# Editing a minibinder against a DtxR family repressor

The target was a DtxR family iron (metal) dependent repressor from Bacillota.

Target sequence: MLLGESLEDYLETIMVLSEKGDKVRSIDVAKMMGVSKPSVNKAVNNLKDRGLITQEVYGGITLTESGRKMGAMIFHRHTTITRFLIEVLGVSDDVAEKDACRIEHIISAETFTNIEKMIEEKSSES

Starting binder: MVEELLRELNREDDALPEGMEELYFEIKLEYVRVKFTTAAAAGASPESQETHLRMIRGKARRMREKIREYRALQQ

A model of the two together, with the target as the first chain:
Amino acid sequence: MLLGESLEDYLETIMVLSEKGDKVRSIDVAKMMGVSKPSVNKAVNNLKDRGLITQEVYGGITLTESGRKMGAMIFHRHTTITRFLIEVLGVSDDVAEKDACRIEHIISAETFTNIEKMIEEKSSES
Amino acid sequence: MVEELLRELNREDDALPEGMEELYFEIKLEYVRVKFTTAAAAGASPESQETHLRMIRGKARRMREKIREYRALQQ
Repeated sequence: MLLGESLEDYLETIMVLSEKGDKVRSIDVAKMMGVSKPSVNKAVNNLKDRGLITQEVYGGITLTESGRKMGAMIFHRHTTITRFLIEVLGVSDDVAEKDACRIEHIISAETFTNIEKMIEEKSSES
Repeated sequence: MVEELLRELNREDDALPEGMEELYFEIKLEYVRVKFTTAAAAGASPESQETHLRMIRGKARRMREKIREYRALQQ
């Protein structure tokens, strides 16, 4: 994956919190993730260093274009894996979502590509 | 319907019942995933959108049930 597991969680959270177009505060991220403010600050600095977010003087967090693209790729991996678990393996919705979250950050690109192929093959057989 | 539920739950001045934050976040996350997939128009299949909408509806149902249970305990 492009980011470490916890950084992807932070980026996803920032994307969710920014859905209304508002700037995101570190305290909102900490509250939503149940983590300390120092942990949020460390992750925010890492995301800034990678060019995925910017942070204003007051501390408002804004996604960059690269940050939005990275988040979309993370979302795509999640949705694809979730579909695979439900549609190919027959896993229940709740279990599939939970397992997809566990799987999506640790599998290789090769594994993911083959998951995509299996979804396409299954859809074609319908 | 789901959009209306999310708008109501997303009102900043109202506190969620204790213990609902994780489920609320999960619902919002799935909604944002659907919006990004749809907006990107990157060939998101109708099956992918339907699967995620089904998941959102299920989560919303579970949240409504938990809110009812929470309110019953507060009486």

All structures and outcomes here were predicted, and none was measured.

## Asp13 to Leu and Glu22 to Tyr

Changing binder Asp13 to Leu and Glu22 to Tyr was predicted to stabilize the complex greatly. Neither acidic residue had held a steady target contact. Leu13, in helix 1, packed against target Lys20, which also gained bonds to binder Asn10 and Asp14, while Tyr22, in helix 2, grazed target Met32. The cluster around Lys20 may explain the gain, though neither edit was tested alone. This design became the template for further edits.

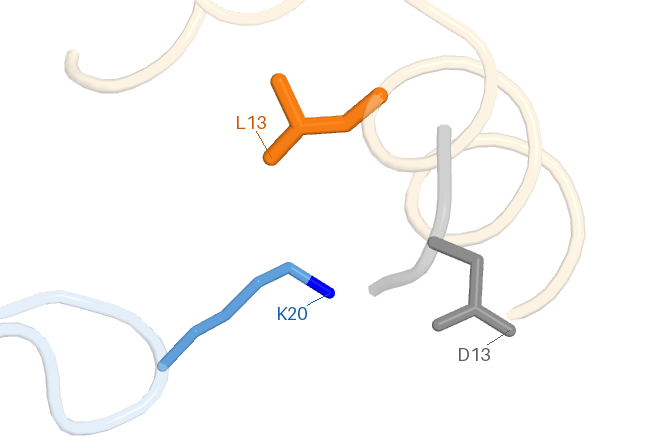
Asp13 to Leu, overlaid near target Lys20, with the old side chain gray, the new one orange and the target residue blue. The close-ups each come from a single predicted structure, whose polar contacts are dashed; the description keeps to bonds found in a majority of the models.

## Tyr31 to Lys

With Tyr31 to Lys in helix 2, predicted binding was much weaker. The ring had rested on target Glu19, and the variant could not be placed reliably on the target. Ring packing may matter more here than a complementary charge.

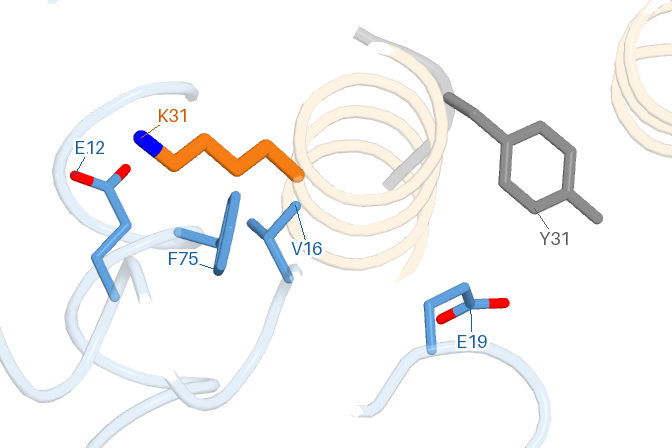
Tyr31 to Lys, overlaid on the template pose near target Glu12, Val16, Glu19 and Phe75.

## Asn10 to Arg, Tyr22 to Arg and Lys59 to Tyr

Together, Asn10 to Arg, Tyr22 to Arg and Lys59 to Tyr were predicted to be highly deleterious. In the template, Asn10 hydrogen-bonded to target Lys20, Tyr22 brushed target Met32, and Lys59 bonded to target His78 and Glu97. The variant's binding mode was uncertain, and no single edit could be blamed.

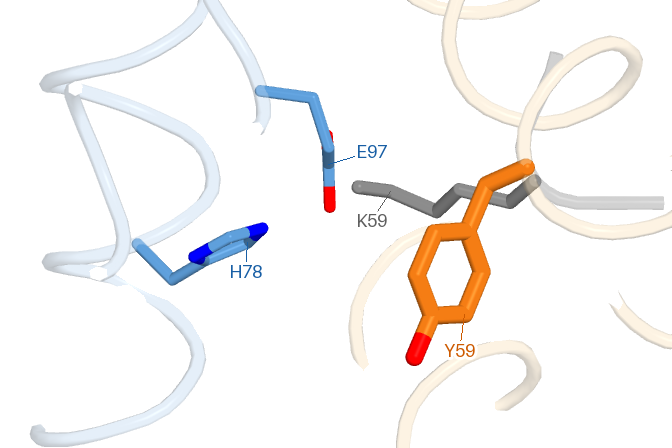
Lys59 to Tyr, overlaid on the template pose near target His78 and Glu97.

## Tyr22 to Arg, Leu29 to Asn and Phe36 to Tyr

The design combining Tyr22 to Arg, Leu29 to Asn and Phe36 to Tyr was predicted to bind far more weakly. In helix 2, Leu29 had covered target Val16 and Phe75, and Phe36 had met target Met15, Ala72 and Phe75. Added polarity may have suited this hydrophobic patch poorly, but no dependable pose emerged to show it.

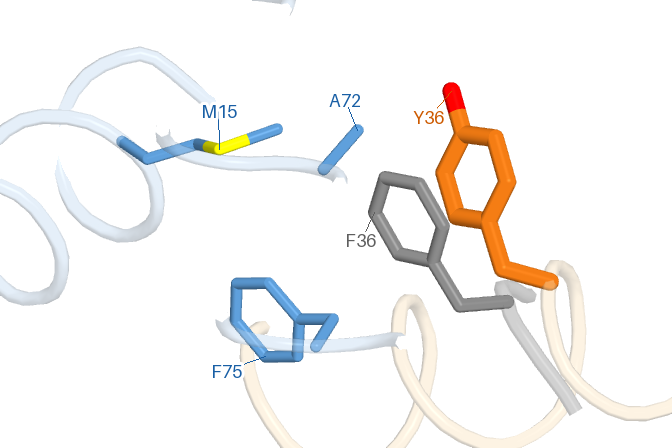
Phe36 to Tyr, overlaid on the template pose near target Met15, Ala72 and Phe75.

## Lys59 to Tyr

Lys59 to Tyr alone, in helix 3, improved predicted binding. Like lysine, tyrosine hydrogen-bonded to target His78 and lay against target Glu97, but a hydrogen bond replaced the salt bridge to Glu97. The stiffer side chain may have held these partners well enough to offset losses elsewhere, including binder Arg33's salt bridges to target Glu12 and Glu104. This design became the template.

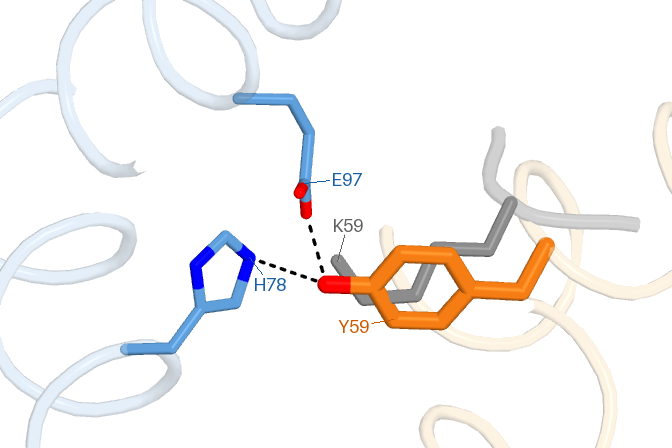
Lys59 to Tyr beside target His78 and Glu97.

## Leu29 to Val and Phe36 to Tyr

Pairing Leu29 to Val with Phe36 to Tyr was predicted to destabilize the complex. The shorter Val29 still touched target Val16 but no longer reached Phe75, whereas Tyr36 kept the partners of phenylalanine. Lost packing was a plausible cause, although the added hydroxyl could also have contributed.

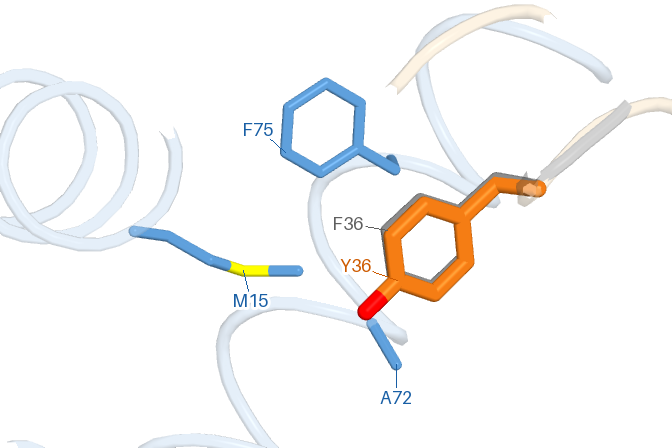
Phe36 to Tyr with target Met15, Ala72 and Phe75.

## Phe25 to Gln

Phe25 to Gln, in helix 2, sharply reduced predicted binding. Phenylalanine had nestled among target Thr13, Val16, Leu17 and Met32, and glutamine retained only the last two. A polar amide probably could not fill this largely nonpolar site as the ring had.

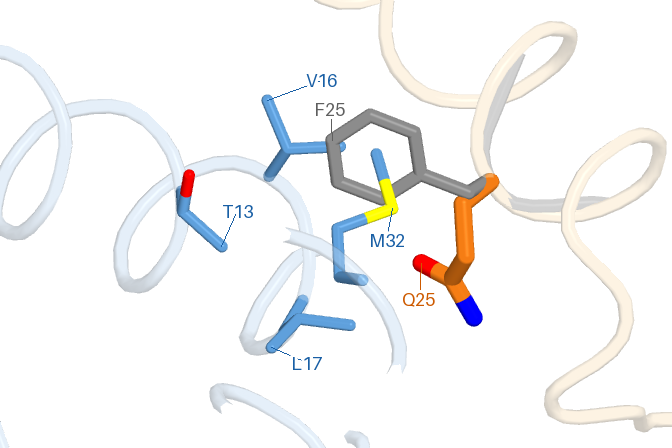
Phe25 to Gln among target Thr13, Val16, Leu17 and Met32.

## Glu21 to Asp, Tyr31 to Leu and His52 to Glu

With Glu21 to Asp, Tyr31 to Leu and His52 to Glu, predicted binding was far weaker. Glu21 had skimmed target Lys31 and Met32, Tyr31 had leaned on target Glu19, and His52 on target Arg83. Without a trustworthy model of the new complex, the contacts could not explain the loss.

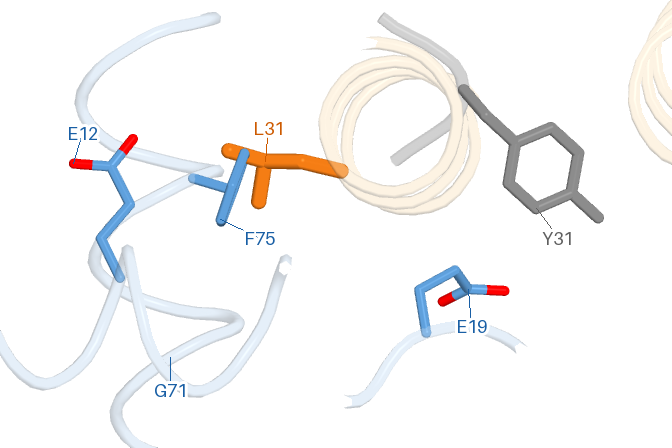
Tyr31 to Leu, overlaid on the template pose near target Glu12, Glu19, Gly71 and Phe75.

## Tyr59 to Ile

The edit Tyr59 to Ile was predicted to be strongly deleterious. Isoleucine made no lasting target contact, giving up the hydrogen bonds to target His78 and Glu97. Since lysine and tyrosine had both engaged that pair, the position appeared to need a long side chain with a polar tip.

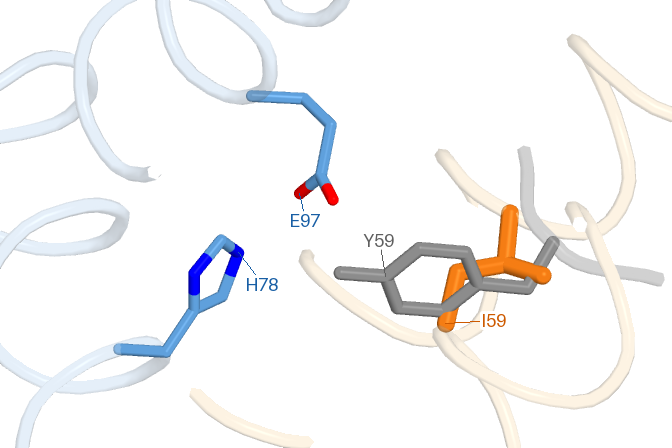
Tyr59 to Ile beside target His78 and Glu97.

## Lys28 to Asn

Changing Lys28 to Asn in helix 2 was predicted to destabilize the complex severely. Lysine had stretched along target Val16, Leu17 and Glu19 and hydrogen-bonded to the Leu17 backbone. Asparagine kept only the Glu19 contact, probably because it was too short to span that stretch.

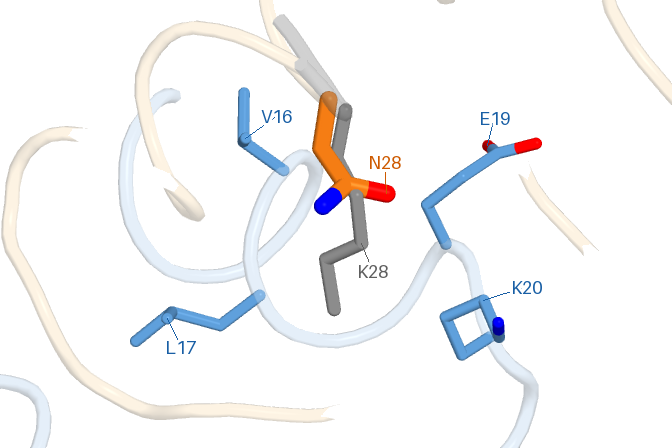
Lys28 to Asn with target Val16, Leu17, Glu19 and Lys20.

## Met55 to Ala

The design carrying Met55 to Ala in helix 3 was predicted to bind much more weakly. Methionine had lain against target Thr79 and Thr82, while alanine reached neither. Its lone methyl group presumably left a gap between the helices.

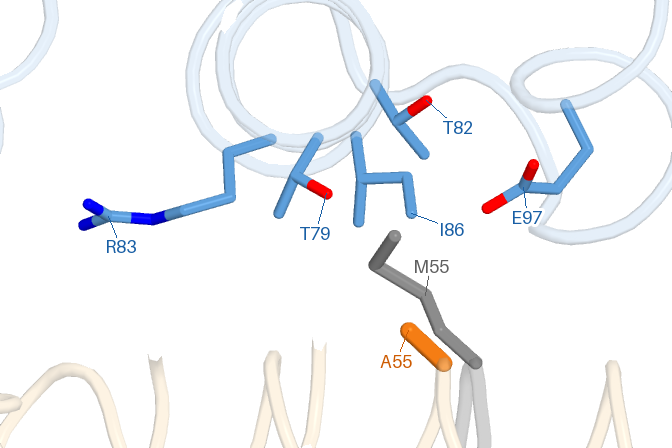
Met55 to Ala near target Thr79, Thr82, Arg83, Ile86 and Glu97.

## Ser45 to Asn, Glu47 to Asp and Thr51 to Arg

Combining Ser45 to Asn, Glu47 to Asp and Thr51 to Arg greatly reduced predicted binding. Binder positions 45 and 47 only grazed the target before and after. Thr51, in helix 3, had touched target Arg83, Ile86 and Glu87. Arg51 formed a salt bridge with Glu87, but lost Ile86 and brought positive charge close to Arg83. Repulsion may have outweighed the new bridge, though the edits were not separated.

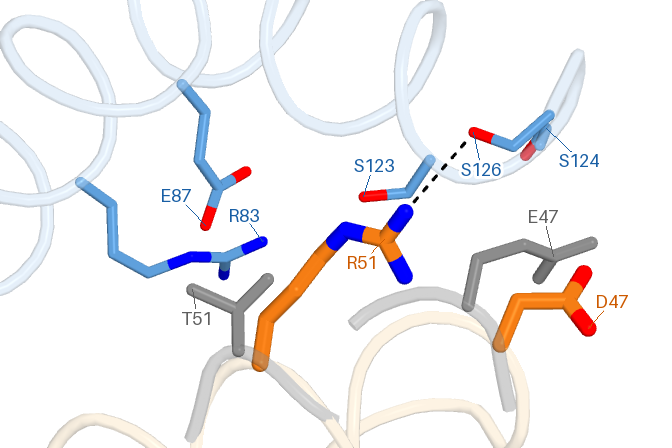
Thr51 to Arg and Glu47 to Asp, overlaid near target Arg83, Glu87, Ser123 and Ser124.

## Met20 to Ser, Tyr22 to Arg and Leu29 to Met

With Met20 to Ser, Tyr22 to Arg and Leu29 to Met, the design was predicted to bind more tightly. Binder loop position 20 lost its backbone hydrogen bond to target Lys31, but Arg22 bonded to the backbone of target Lys31 and Met32, and binder Glu21 gained a salt bridge to that lysine. Met29 kept target Val16 and Phe75 and also reached Glu12.

Longer reach at positions 22 and 29 may have helped, but no edit could take sole credit. Arg22 had also appeared in two unfavorable combinations, a reminder that a group's outcome need not describe each member. All three edits entered the template.

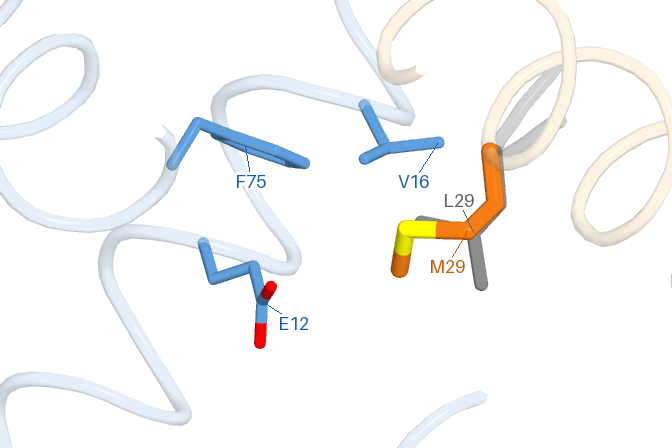
Leu29 to Met with target Glu12, Val16 and Phe75.

## Ser48 to Tyr

Ser48 to Tyr, in helix 3, was predicted to be very deleterious. Serine had lightly touched target Arg83 and Glu87, and tyrosine brushed only Arg83. The binder shifted, losing distant bonds to target Lys20 and Lys31, which suggested that the ring did not fit the original arrangement.

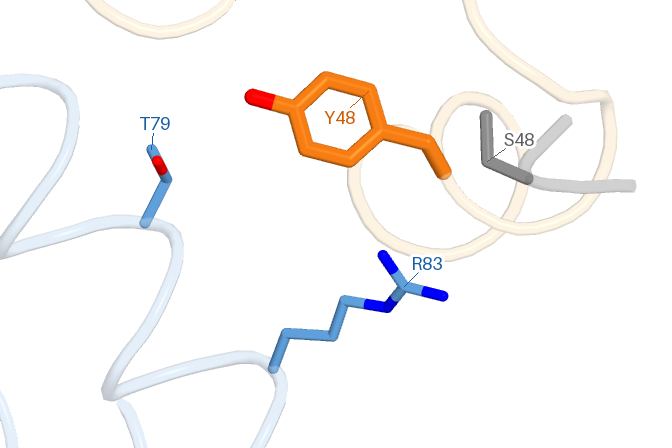
Ser48 to Tyr, overlaid near target Thr79 and Arg83.

## Phe25 to Arg and Tyr31 to Phe

After the edits Phe25 to Arg and Tyr31 to Phe, predicted binding was much weaker. Phe31 preserved the packing against target Glu19, but Arg25 lost target Thr13, Val16 and Leu17, keeping only Met32. The resemblance to the glutamine variant pointed toward position 25, without ruling out a role for the missing hydroxyl.

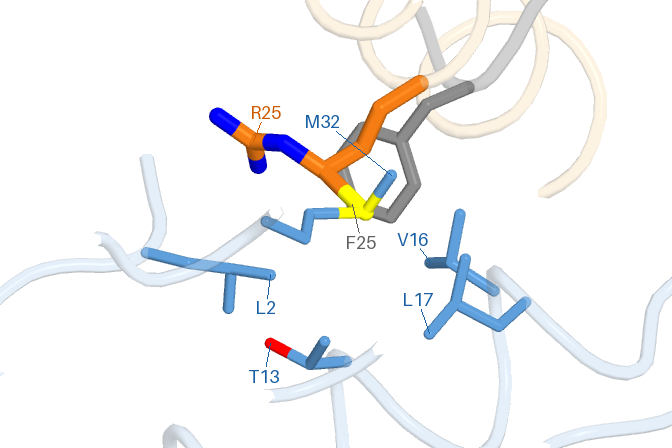
Phe25 to Arg among target Thr13, Val16, Leu17 and Met32.

## Lys28 to His, Arg33 to Met and Ser48 to Trp

Lys28 to His, Arg33 to Met and Ser48 to Trp were jointly predicted to destabilize the complex greatly. Lys28 had bonded to the target backbone and Asp22, Arg33 had paired with target Glu97, and Ser48 had sat near target Arg83. No reliable pose was obtained, but the result agreed with the single edits at positions 28 and 48.

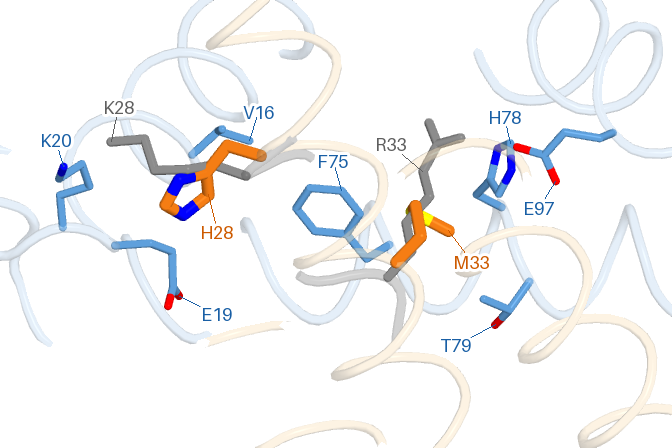
Lys28 to His and Arg33 to Met near target Val16, Glu19, Phe75, His78 and Glu97.

## The best design and what the predictions favored

The best design carried Asp13 to Leu, Met20 to Ser, Glu22 to Arg, Leu29 to Met and Lys59 to Tyr, and was predicted to bind far more tightly than the starting binder.

Final binder: MVEELLRELNRELDALPEGSERLYFEIKMEYVRVKFTTAAAAGASPESQETHLRMIRGYARRMREKIREYRALQQ

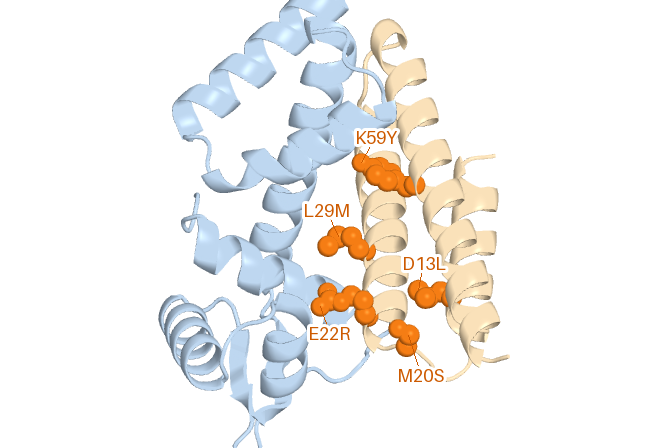
The final complex, with the target pale blue, the binder pale orange and side chains that differ from the start as orange spheres.

The predictions favored a hydrophobic face on binder helix 2: an aromatic Phe25 among target Thr13, Val16, Leu17 and Met32, methionine or leucine at position 29 spanning target Val16 and Phe75, and Phe36 against target Met15, Ala72 and Phe75. Around it, the long, basic Arg22 and Lys28 reached the target backbone, the Tyr31 ring covered target Glu19, and Asn10, Leu13 and Asp14 gathered around target Lys20.

On helix 3, they favored a long nonpolar Met55 against target Thr79 and Thr82, and a hydrogen-bonding Tyr59 facing target His78 and Glu97. They disfavored polar replacements for Phe25, shorter side chains at binder positions 28 and 55, lysine at 31, isoleucine at 59, bulk at 48 and, less certainly, positive charge beside target Arg83.